A lysine on a helix of the target, an anti-sigma factor antagonist from Eubacteriales, marks the binding site, where it pairs with aspartates from the CDR3 loop of a 126-residue nanobody. All structures and binding outcomes here are computed predictions, not measurements.

Target: MFFCKSFEFILFSRGEKMKISYENSSGSLMIRLIGDVDDNGIIKARQDIDRLLEKERYYEVVFDFSGVSFMDSTGIGMLLGRYKKLEKLSVPMYVTGTNKQVDKVFFTSGIYEIICKLA

Starting nanobody: EVQLVESGGGLVQPGGSLRLSCAASGRTSIIYIMAWFRQAPGQEREFVAGINRSGDRILYADSVRGRFTNSRDNSKNTLYLQMNSLRAEDTAVYYCAATDLGFFLGVEEEDVYDYWGQGTLVTVSS

A model of the two together, with the target as the first chain:
């Protein structure tokens, strides 16, 4: 049955659509990013994240990158914009689940100097 | 504690040129990135150009690259935008913005900027 799986895998691997999922565990709001963080999907993801931040009640926000393989400057801008918004509310923001490529980008850009990585 | 004041906007014909200035005052020593954004009627505000403190890193929106030149004079705490070959679609209110983030990333994201001017109107009339 590898042909059907191959077909679906090919369509999925061409998909540049970014999605988010979230879980609010007693005020610890985790936002999981799924897909590559680039120009194509970032606008809708940004809107969805902002809606969550307006709707939910939280004392901290964690961005989970375990579903992210690749990140560019557009994705960094989205993250930094949310950092600035949460900073004004005195709400700490964390990142987790980053792969080696994303870690390298965050390390060399200086993001880890202002945003803590969990685990 | 940082104030930004734009000037130099006005009415210009297509193909013309205009130079905008943004004077920064207050605690200007904390400013690393300065940028220009613009907003046309009925449109979202969009990035135009950004420049780091030393001026060795400059980013332009694709729509203005080759026509606009962004520069700054740190001795006067002033940001400039030289706009050449102006088009009708360049008509907008132009805003100066600044942030204290110490690295040149996320420059096009307006949510990164803490300080904003009131804007100066540029009209390119045909």
């Amino acid at each position: 049955m590898f042909f059907c799986k191959s077909f679906e895998f090919i369509l999925f691997s061409r998909g540049e659509k970014m999605k988010i999922s979230y879980e609010n565990s007693s005020g610890s709001l985790m936002i999981r990013l799924i897909g590559d963080v680039d120009d194509n999907g970032i606008i809708k993801a940004r809107q969805d994240i902002d809606r969550l931040l307006e709707k939910e009640r939280y004392y901290e926000v964690v961005f989970d990158f375990s579903g992210v393989s690749f990140m560019d400057s557009t994705g960094i801008g989205m993250l930094l914009g949310r950092y600035k918004k949460l900073e004004k509310l005195s709400v700490p923001m964390y990142v987790t689940g980053t792969n080696k490529q994303v870690d390298k980008v965050f390390f060399t850009s200086g993001i880890y100097e202002i945003i803590c990585k969990l685990a | 504690e940082v104030q930004l004041v734009e000037s130099g906007g006005g009415l210009v014909q297509p193909g013309g040129s205009l130079r905008l200035s943004c004077a920064a005052s207050g605690r200007t020593s904390i400013i690393y990135i300065m940028a220009w954004f613009r907003q046309a009627p009925g449109q979202e505000r969009e990035f135009v150009a950004g420049i780091n403190r030393s001026g060795d890193r400059i980013l332009y929106a694709d729509s203005v690259r080759g026509r606009f030149t962004n520069s700054r004079d740190n001795s006067k705490n002033t940001l400039y935008l030289q706009m050449n070959s102006l088009r009708a679609e360049d008509t907008a209110v132009y805003y100066c913005a600044a942030t204290d983030l110490g690295f040149f990333l996320g420059v096009e994201e307006e949510d990164v900027y803490d300080y904003w001017g009131q804007g100066t109107l540029v009209t390119v009339s045909s």

Numbering is sequential along each chain, without an antibody scheme. Each mutant is built on and compared with the template, the best design so far. All edited residues lie in the nanobody's CDR3.

## Asp111 to Trp

Asp111 forms salt bridges with target Arg82 and Lys85 and rests against Gly81, near the like-charged Asp50. Should it become Trp, recognition of the target is predicted to deteriorate. No reliable pose emerges, but losing the charge pairs is a plausible cause.

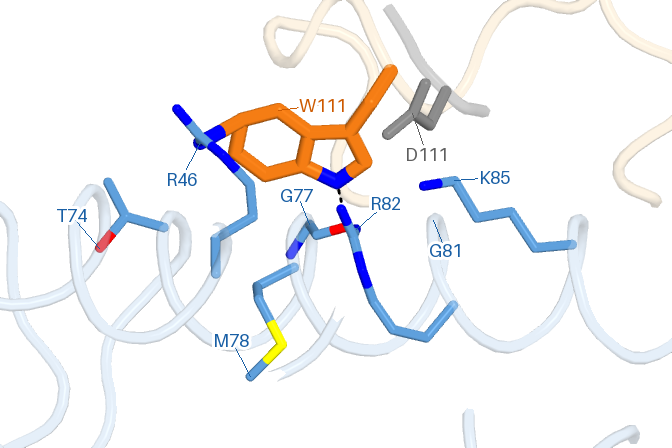
Asp111 to Trp, with the old side chain gray, the new one orange, and target residues including Arg82 and Lys85 blue. The close-ups each come from a single predicted structure, whose polar contacts are dashed; the description keeps to bonds found in a majority of the models.

## Val112 to Met

Val112 lies against target Leu80. The Met mutant is annotated as lowering predicted affinity. Its placement is uncertain; the longer side chain may fit poorly against the helix.

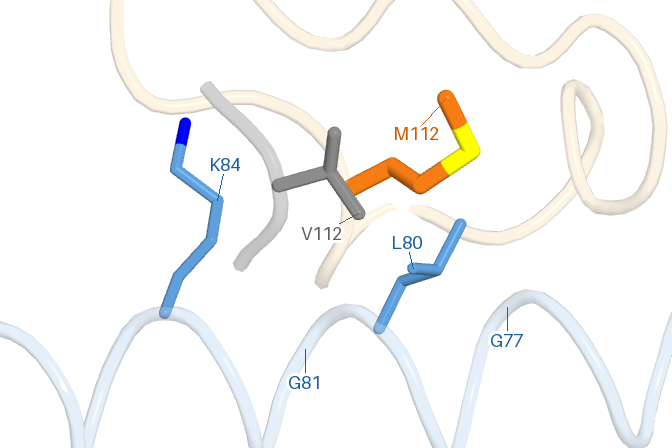
Val112 to Met, beside target Leu80 and Gly81.

## Leu105 to Asn

Leu105 contacts target Ile76 and Ser109. Introducing Asn is expected to leave binding roughly intact. The pose is unresolved, so contacts cannot explain this tolerance, and the template stays.

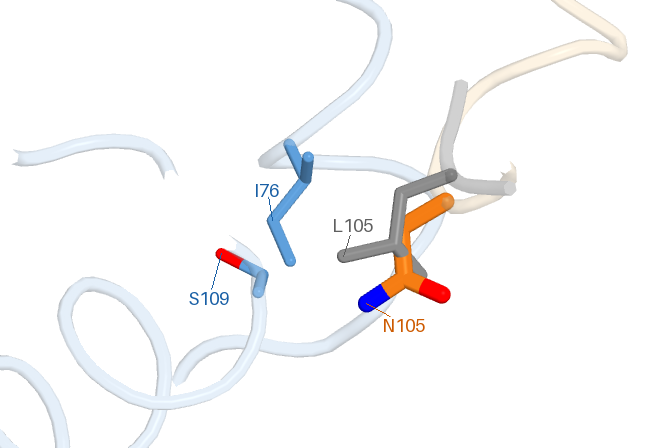
Leu105 to Asn, beside target Ile76 and Ser109.

## Asp111 to Gly

This edit removes the side chain that pairs with target Arg82 and Lys85. Should it be made, modelled recognition deteriorates. No dependable pose is found, but setbacks with both Trp and Gly suggest that the missing carboxylate matters more than size.

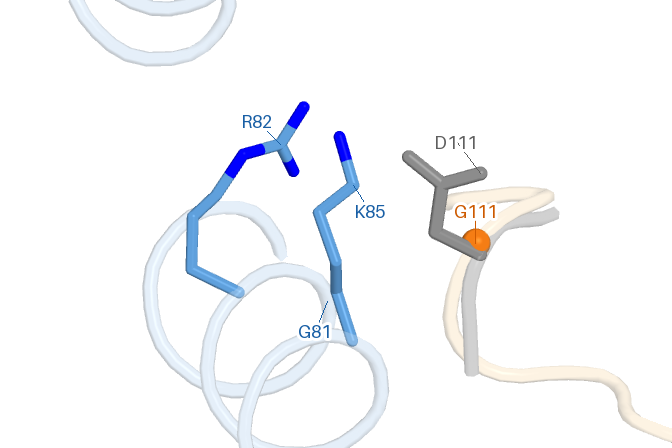
Asp111 to Gly, near target Gly81, Arg82 and Lys85.

## Phe103 to Ile, Glu108 to Ser, Glu109 to Asp

Phe103 contacts target Leu80 and Gly110, Glu108 grazes target Ser73, and Glu109 pairs with target Arg46 and Arg82 while resting on Gly77. The mutant is predicted to be strongly affinity-enhancing and becomes the template.

Ile103 keeps the old contacts and adds target Ser109, Ile111 and Ile114. Asp109 gives up target Arg82, retains Arg46 and Gly77, and hydrogen-bonds to the Met78 backbone. Ser108 makes no lasting contact. Elsewhere, binder Leu101 gains target Lys84, and binder Asp111 loses target Lys85. A branched side chain may nestle better in the hydrophobic patch, and a shorter acid may suit the helix, but no edit can be credited alone.

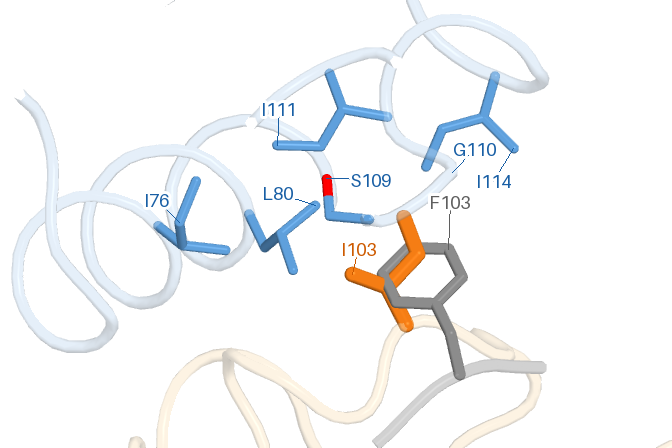
Phe103 to Ile, among target Leu80, Gly110, Ile111 and Ile114.

## Leu105 to Ser

Leu105 still touches target Ile76 and Ser109. Introducing Ser lowers predicted binding. The smaller residue reaches only target Ile76, so reduced packing may be the cost.

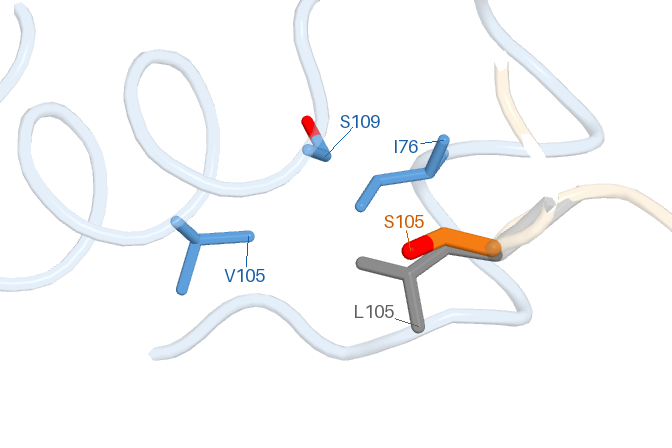
Leu105 to Ser, near target Ile76, Val105 and Ser109.

## Ile103 to Met, Leu105 to Tyr

Ile103 occupies the patch around target Leu80 and Ile111, while Leu105 meets target Ile76 and Ser109. Should both edits be made, recognition is expected to deteriorate sharply. The complex cannot be modelled reliably, and either altered shape could be responsible.

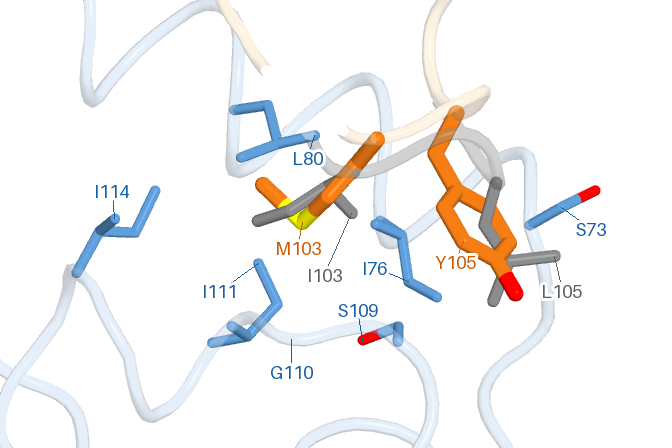
Ile103 to Met and Leu105 to Tyr, with target Ile76, Leu80 and Ile111.

## Leu105 to Phe, Asp114 to Thr

Leu105 adjoins target Ile76 and Ser109, and Asp114 forms a salt bridge with target Lys84. This mutant is computed to be strongly affinity-lowering. With no trustworthy pose, the added ring and the lost charge both remain possible causes.

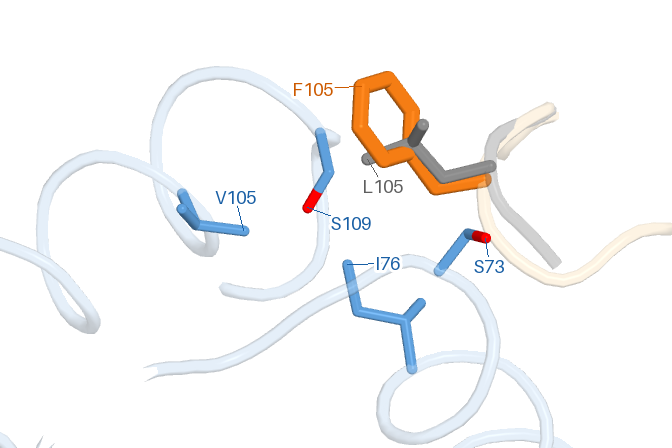
Leu105 to Phe, near target Ser73, Ile76 and Ser109.

## Gly102 to Lys, Leu105 to Ser

Gly102 has no stable target contact, whereas Leu105 touches target Ile76 and Ser109. Introducing Lys and Ser raises predicted binding, and both enter the template.

Ser105 again meets only target Ile76. Because that edit alone is unfavorable on the same template, the gain points to Lys102. Contacts do not explain it, as this lysine does not consistently reach the target; replacing a flexible glycine may steady the loop.

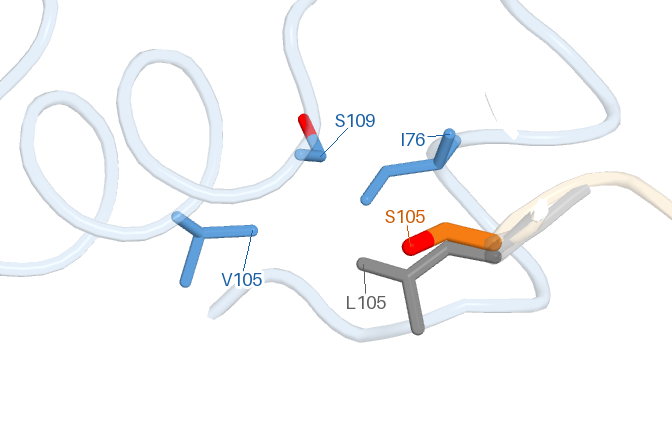
Leu105 to Ser, with target Ile76, Val105 and Ser109.

## Ser108 to Glu

Ser108 has no regular partner on the target. Should it revert to Glu, recognition is predicted to improve, and the edit is carried forward. Glu108 hydrogen-bonds to target Ser73, probably because its longer side chain spans the gap.

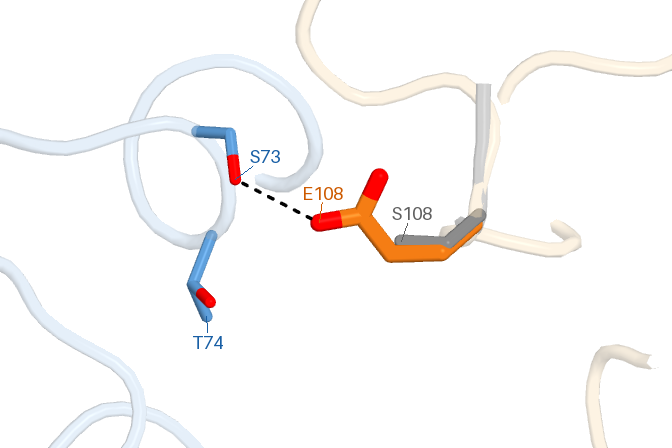
Ser108 to Glu, beside target Ser73 and Thr74.

## Ile103 to Leu, Glu108 to Asp, Val112 to Ile

Ile103 sits in the hydrophobic patch, Glu108 bonds to target Ser73, and Val112 touches target Leu80. The mutant is annotated with much lower predicted affinity.

Leu103 loses target Ser109 and Ile114, Asp108 loses the hydrogen bond, and Ile112 stays on target Leu80. Binder Ser105 trades target Ile76 for a backbone hydrogen bond with target Ser109, and binder Asp111 gains a salt bridge to target Arg46. Poorer packing and shorter reach plausibly outweigh these gains.

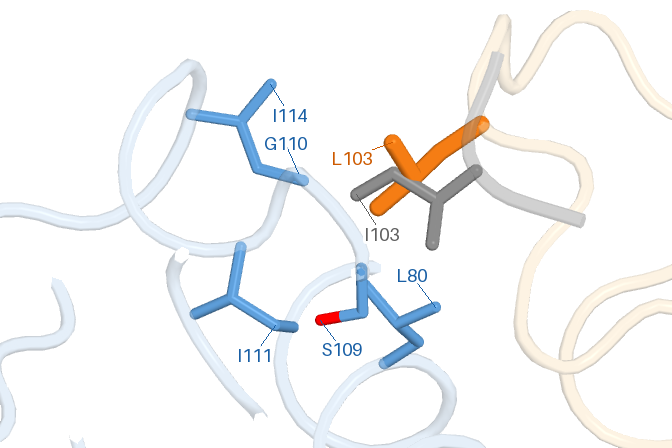
Ile103 to Leu, among target Leu80, Ser109, Ile111 and Ile114.

## Leu101 to Met, Ser105 to Tyr, Asp114 to Asn

Leu101 lies along target Leu80, Tyr83 and Lys84; Ser105 touches target Ile76; and Asp114 pairs with target Lys84. Introducing these edits greatly lowers modelled binding. Met101 adds target Ile114 and Tyr105 adds target Ser109, but Asn114 only brushes the lysine. The lost salt bridge is a likely contributor, though it is not tested separately.

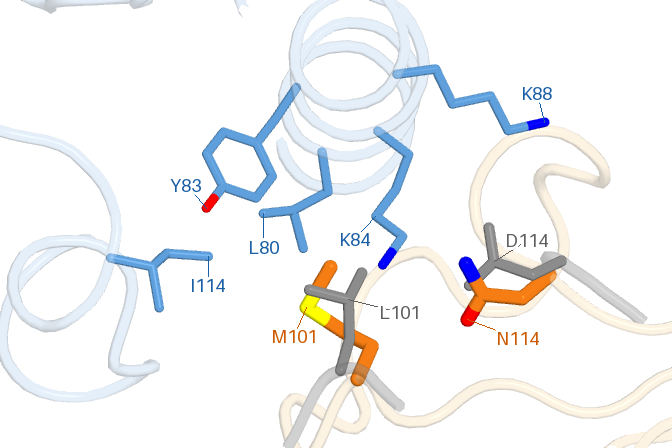
Leu101 to Met and Asp114 to Asn, near target Tyr83, Lys84 and Lys88.

## Asp100 to Asn

Asp100 also forms a salt bridge with target Lys84. Should it become Asn, recognition is expected to continue essentially unaltered, and the template is kept. Asn100 hydrogen-bonds to the same lysine, which apparently suffices while binder Asp114 supplies a charge.

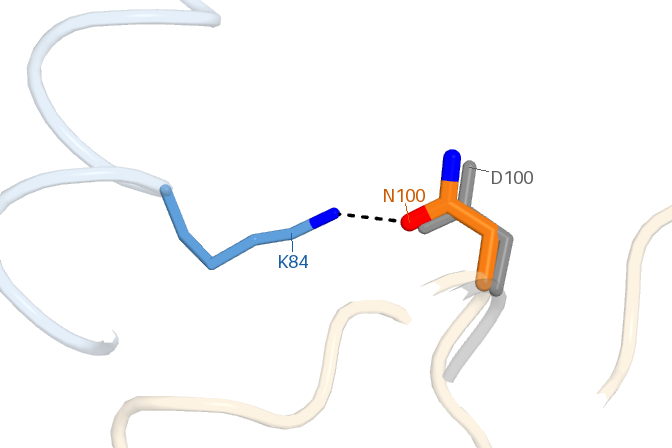
Asp100 to Asn, beside target Lys84.

## Thr99 to Trp

Thr99 makes only glancing contact with target Lys84. The Trp mutant is predicted to be strongly affinity-lowering. Trp99 reaches target Leu80 while binder Leu101 loses it, suggesting that the bulky ring displaces a better-fitting neighbor.

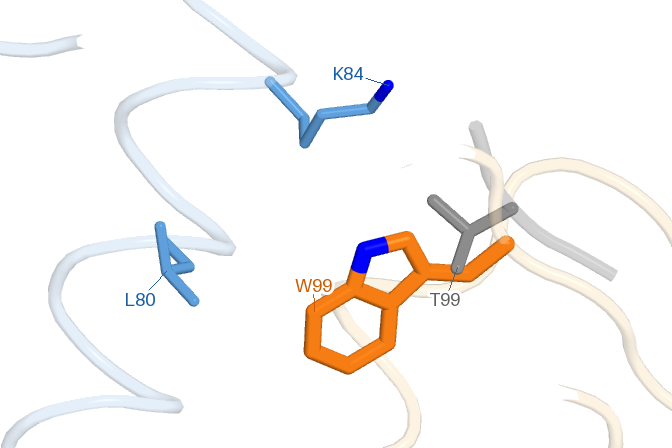
Thr99 to Trp, near target Leu80 and Lys84.

## Asp100 to Thr, Leu101 to Val, Val112 to Ile

Asp100 pairs with target Lys84, Leu101 spans target Leu80, Tyr83 and Lys84, and Val112 meets target Leu80. Introducing the three edits sharply lowers computed binding. Thr100 hydrogen-bonds to the lysine and Ile112 retains target Leu80, but Val101 falls short of target Tyr83. Since Asn100 is tolerated, charge loss alone seems insufficient; lost packing or extra bulk at binder position 112 may contribute.

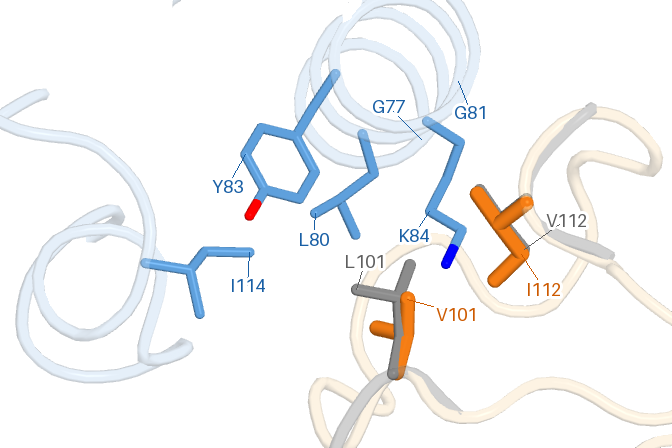
Leu101 to Val and Val112 to Ile, with target Leu80, Tyr83 and Lys84.

## Ile103 to Phe, Phe104 to Leu, Glu108 to Gln

Ile103 fills the hydrophobic patch, Phe104 has no persistent target contact, and Glu108 bonds to target Ser73. Should all three change, predicted recognition stays about level, and the edits are not adopted.

Phe103 covers the patch except for target Ile111, Leu104 remains unengaged, and Gln108 hydrogen-bonds to the backbone of target Ser73. Binder Ser105 gains target Ser109. Largely preserved packing and reach may explain the tolerance, although the edits could offset one another.

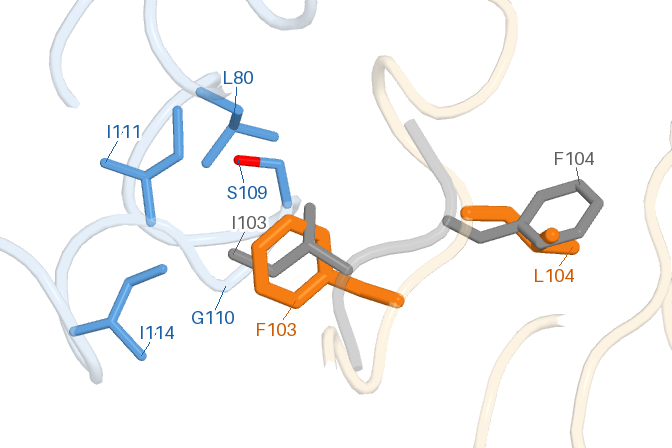
Ile103 to Phe and Phe104 to Leu, near target Leu80, Gly110 and Ile114.

## Ile103 to Leu, Ser105 to Lys, Asp114 to Glu

Ile103 contacts the patch including target Ser109 and Ile111, Ser105 meets target Ile76, and Asp114 pairs with target Lys84. The mutant is annotated with far lower predicted affinity.

Leu103 loses target Ser109 and Ile111, Lys105 touches target Ile76 and Ser109, and Glu114 preserves the salt bridge. Binder Glu108 loses its bond to target Ser73. Both Leu103 mutants thus shed patch contacts and this bond, a possible shared cause.

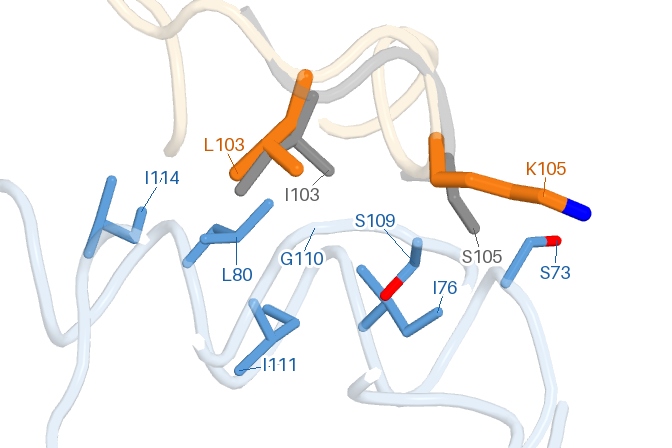
Ile103 to Leu and Ser105 to Lys, with target Ser73, Ile76, Leu80 and Ser109.

## Final design and target preferences

The best design carries Gly102 to Lys, Phe103 to Ile, Leu105 to Ser and Glu109 to Asp. Its interface is confidently modelled, and its predicted binding is far better than that of the starting nanobody.

Final nanobody: EVQLVESGGGLVQPGGSLRLSCAASGRTSIIYIMAWFRQAPGQEREFVAGINRSGDRILYADSVRGRFTNSRDNSKNTLYLQMNSLRAEDTAVYYCAATDLKIFSGVEDEDVYDYWGQGTLVTVSS

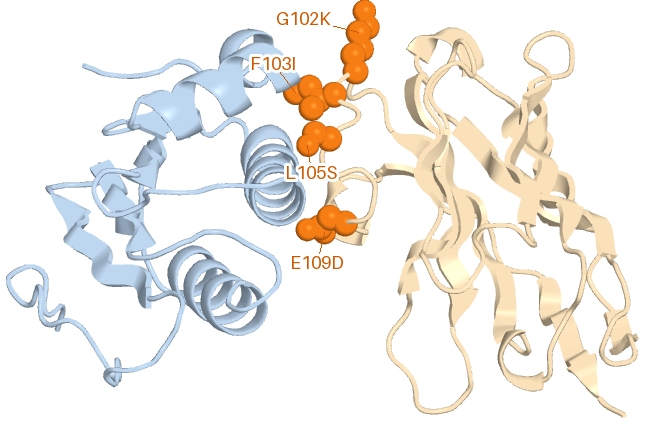
The final complex, with the target pale blue, the binder pale orange, and side chains differing from the start as orange spheres.

The predictions favor medium-sized hydrophobic side chains around target Leu80: binder Leu101, Ile103 and Val112, with Phe103 tolerated in one combination. Acids surround this core, with binder Asp109 pairing with target Arg46, binder Asp111 with target Arg82, and binder Asp100 and Asp114 with target Lys84. On the binder, position 100 also accepts Asn, position 108 favors a hydrogen-bonding side chain as long as Glu, and Ser105 is favored only alongside Lys102.

The predictions disfavor Trp at binder position 99, Met at 112 and loss of the acid at 111. Evidence against Leu or Met at 103, aromatic rings at 105, Ile at 112 and neutral residues at 114 is less certain, because it comes only from combined edits.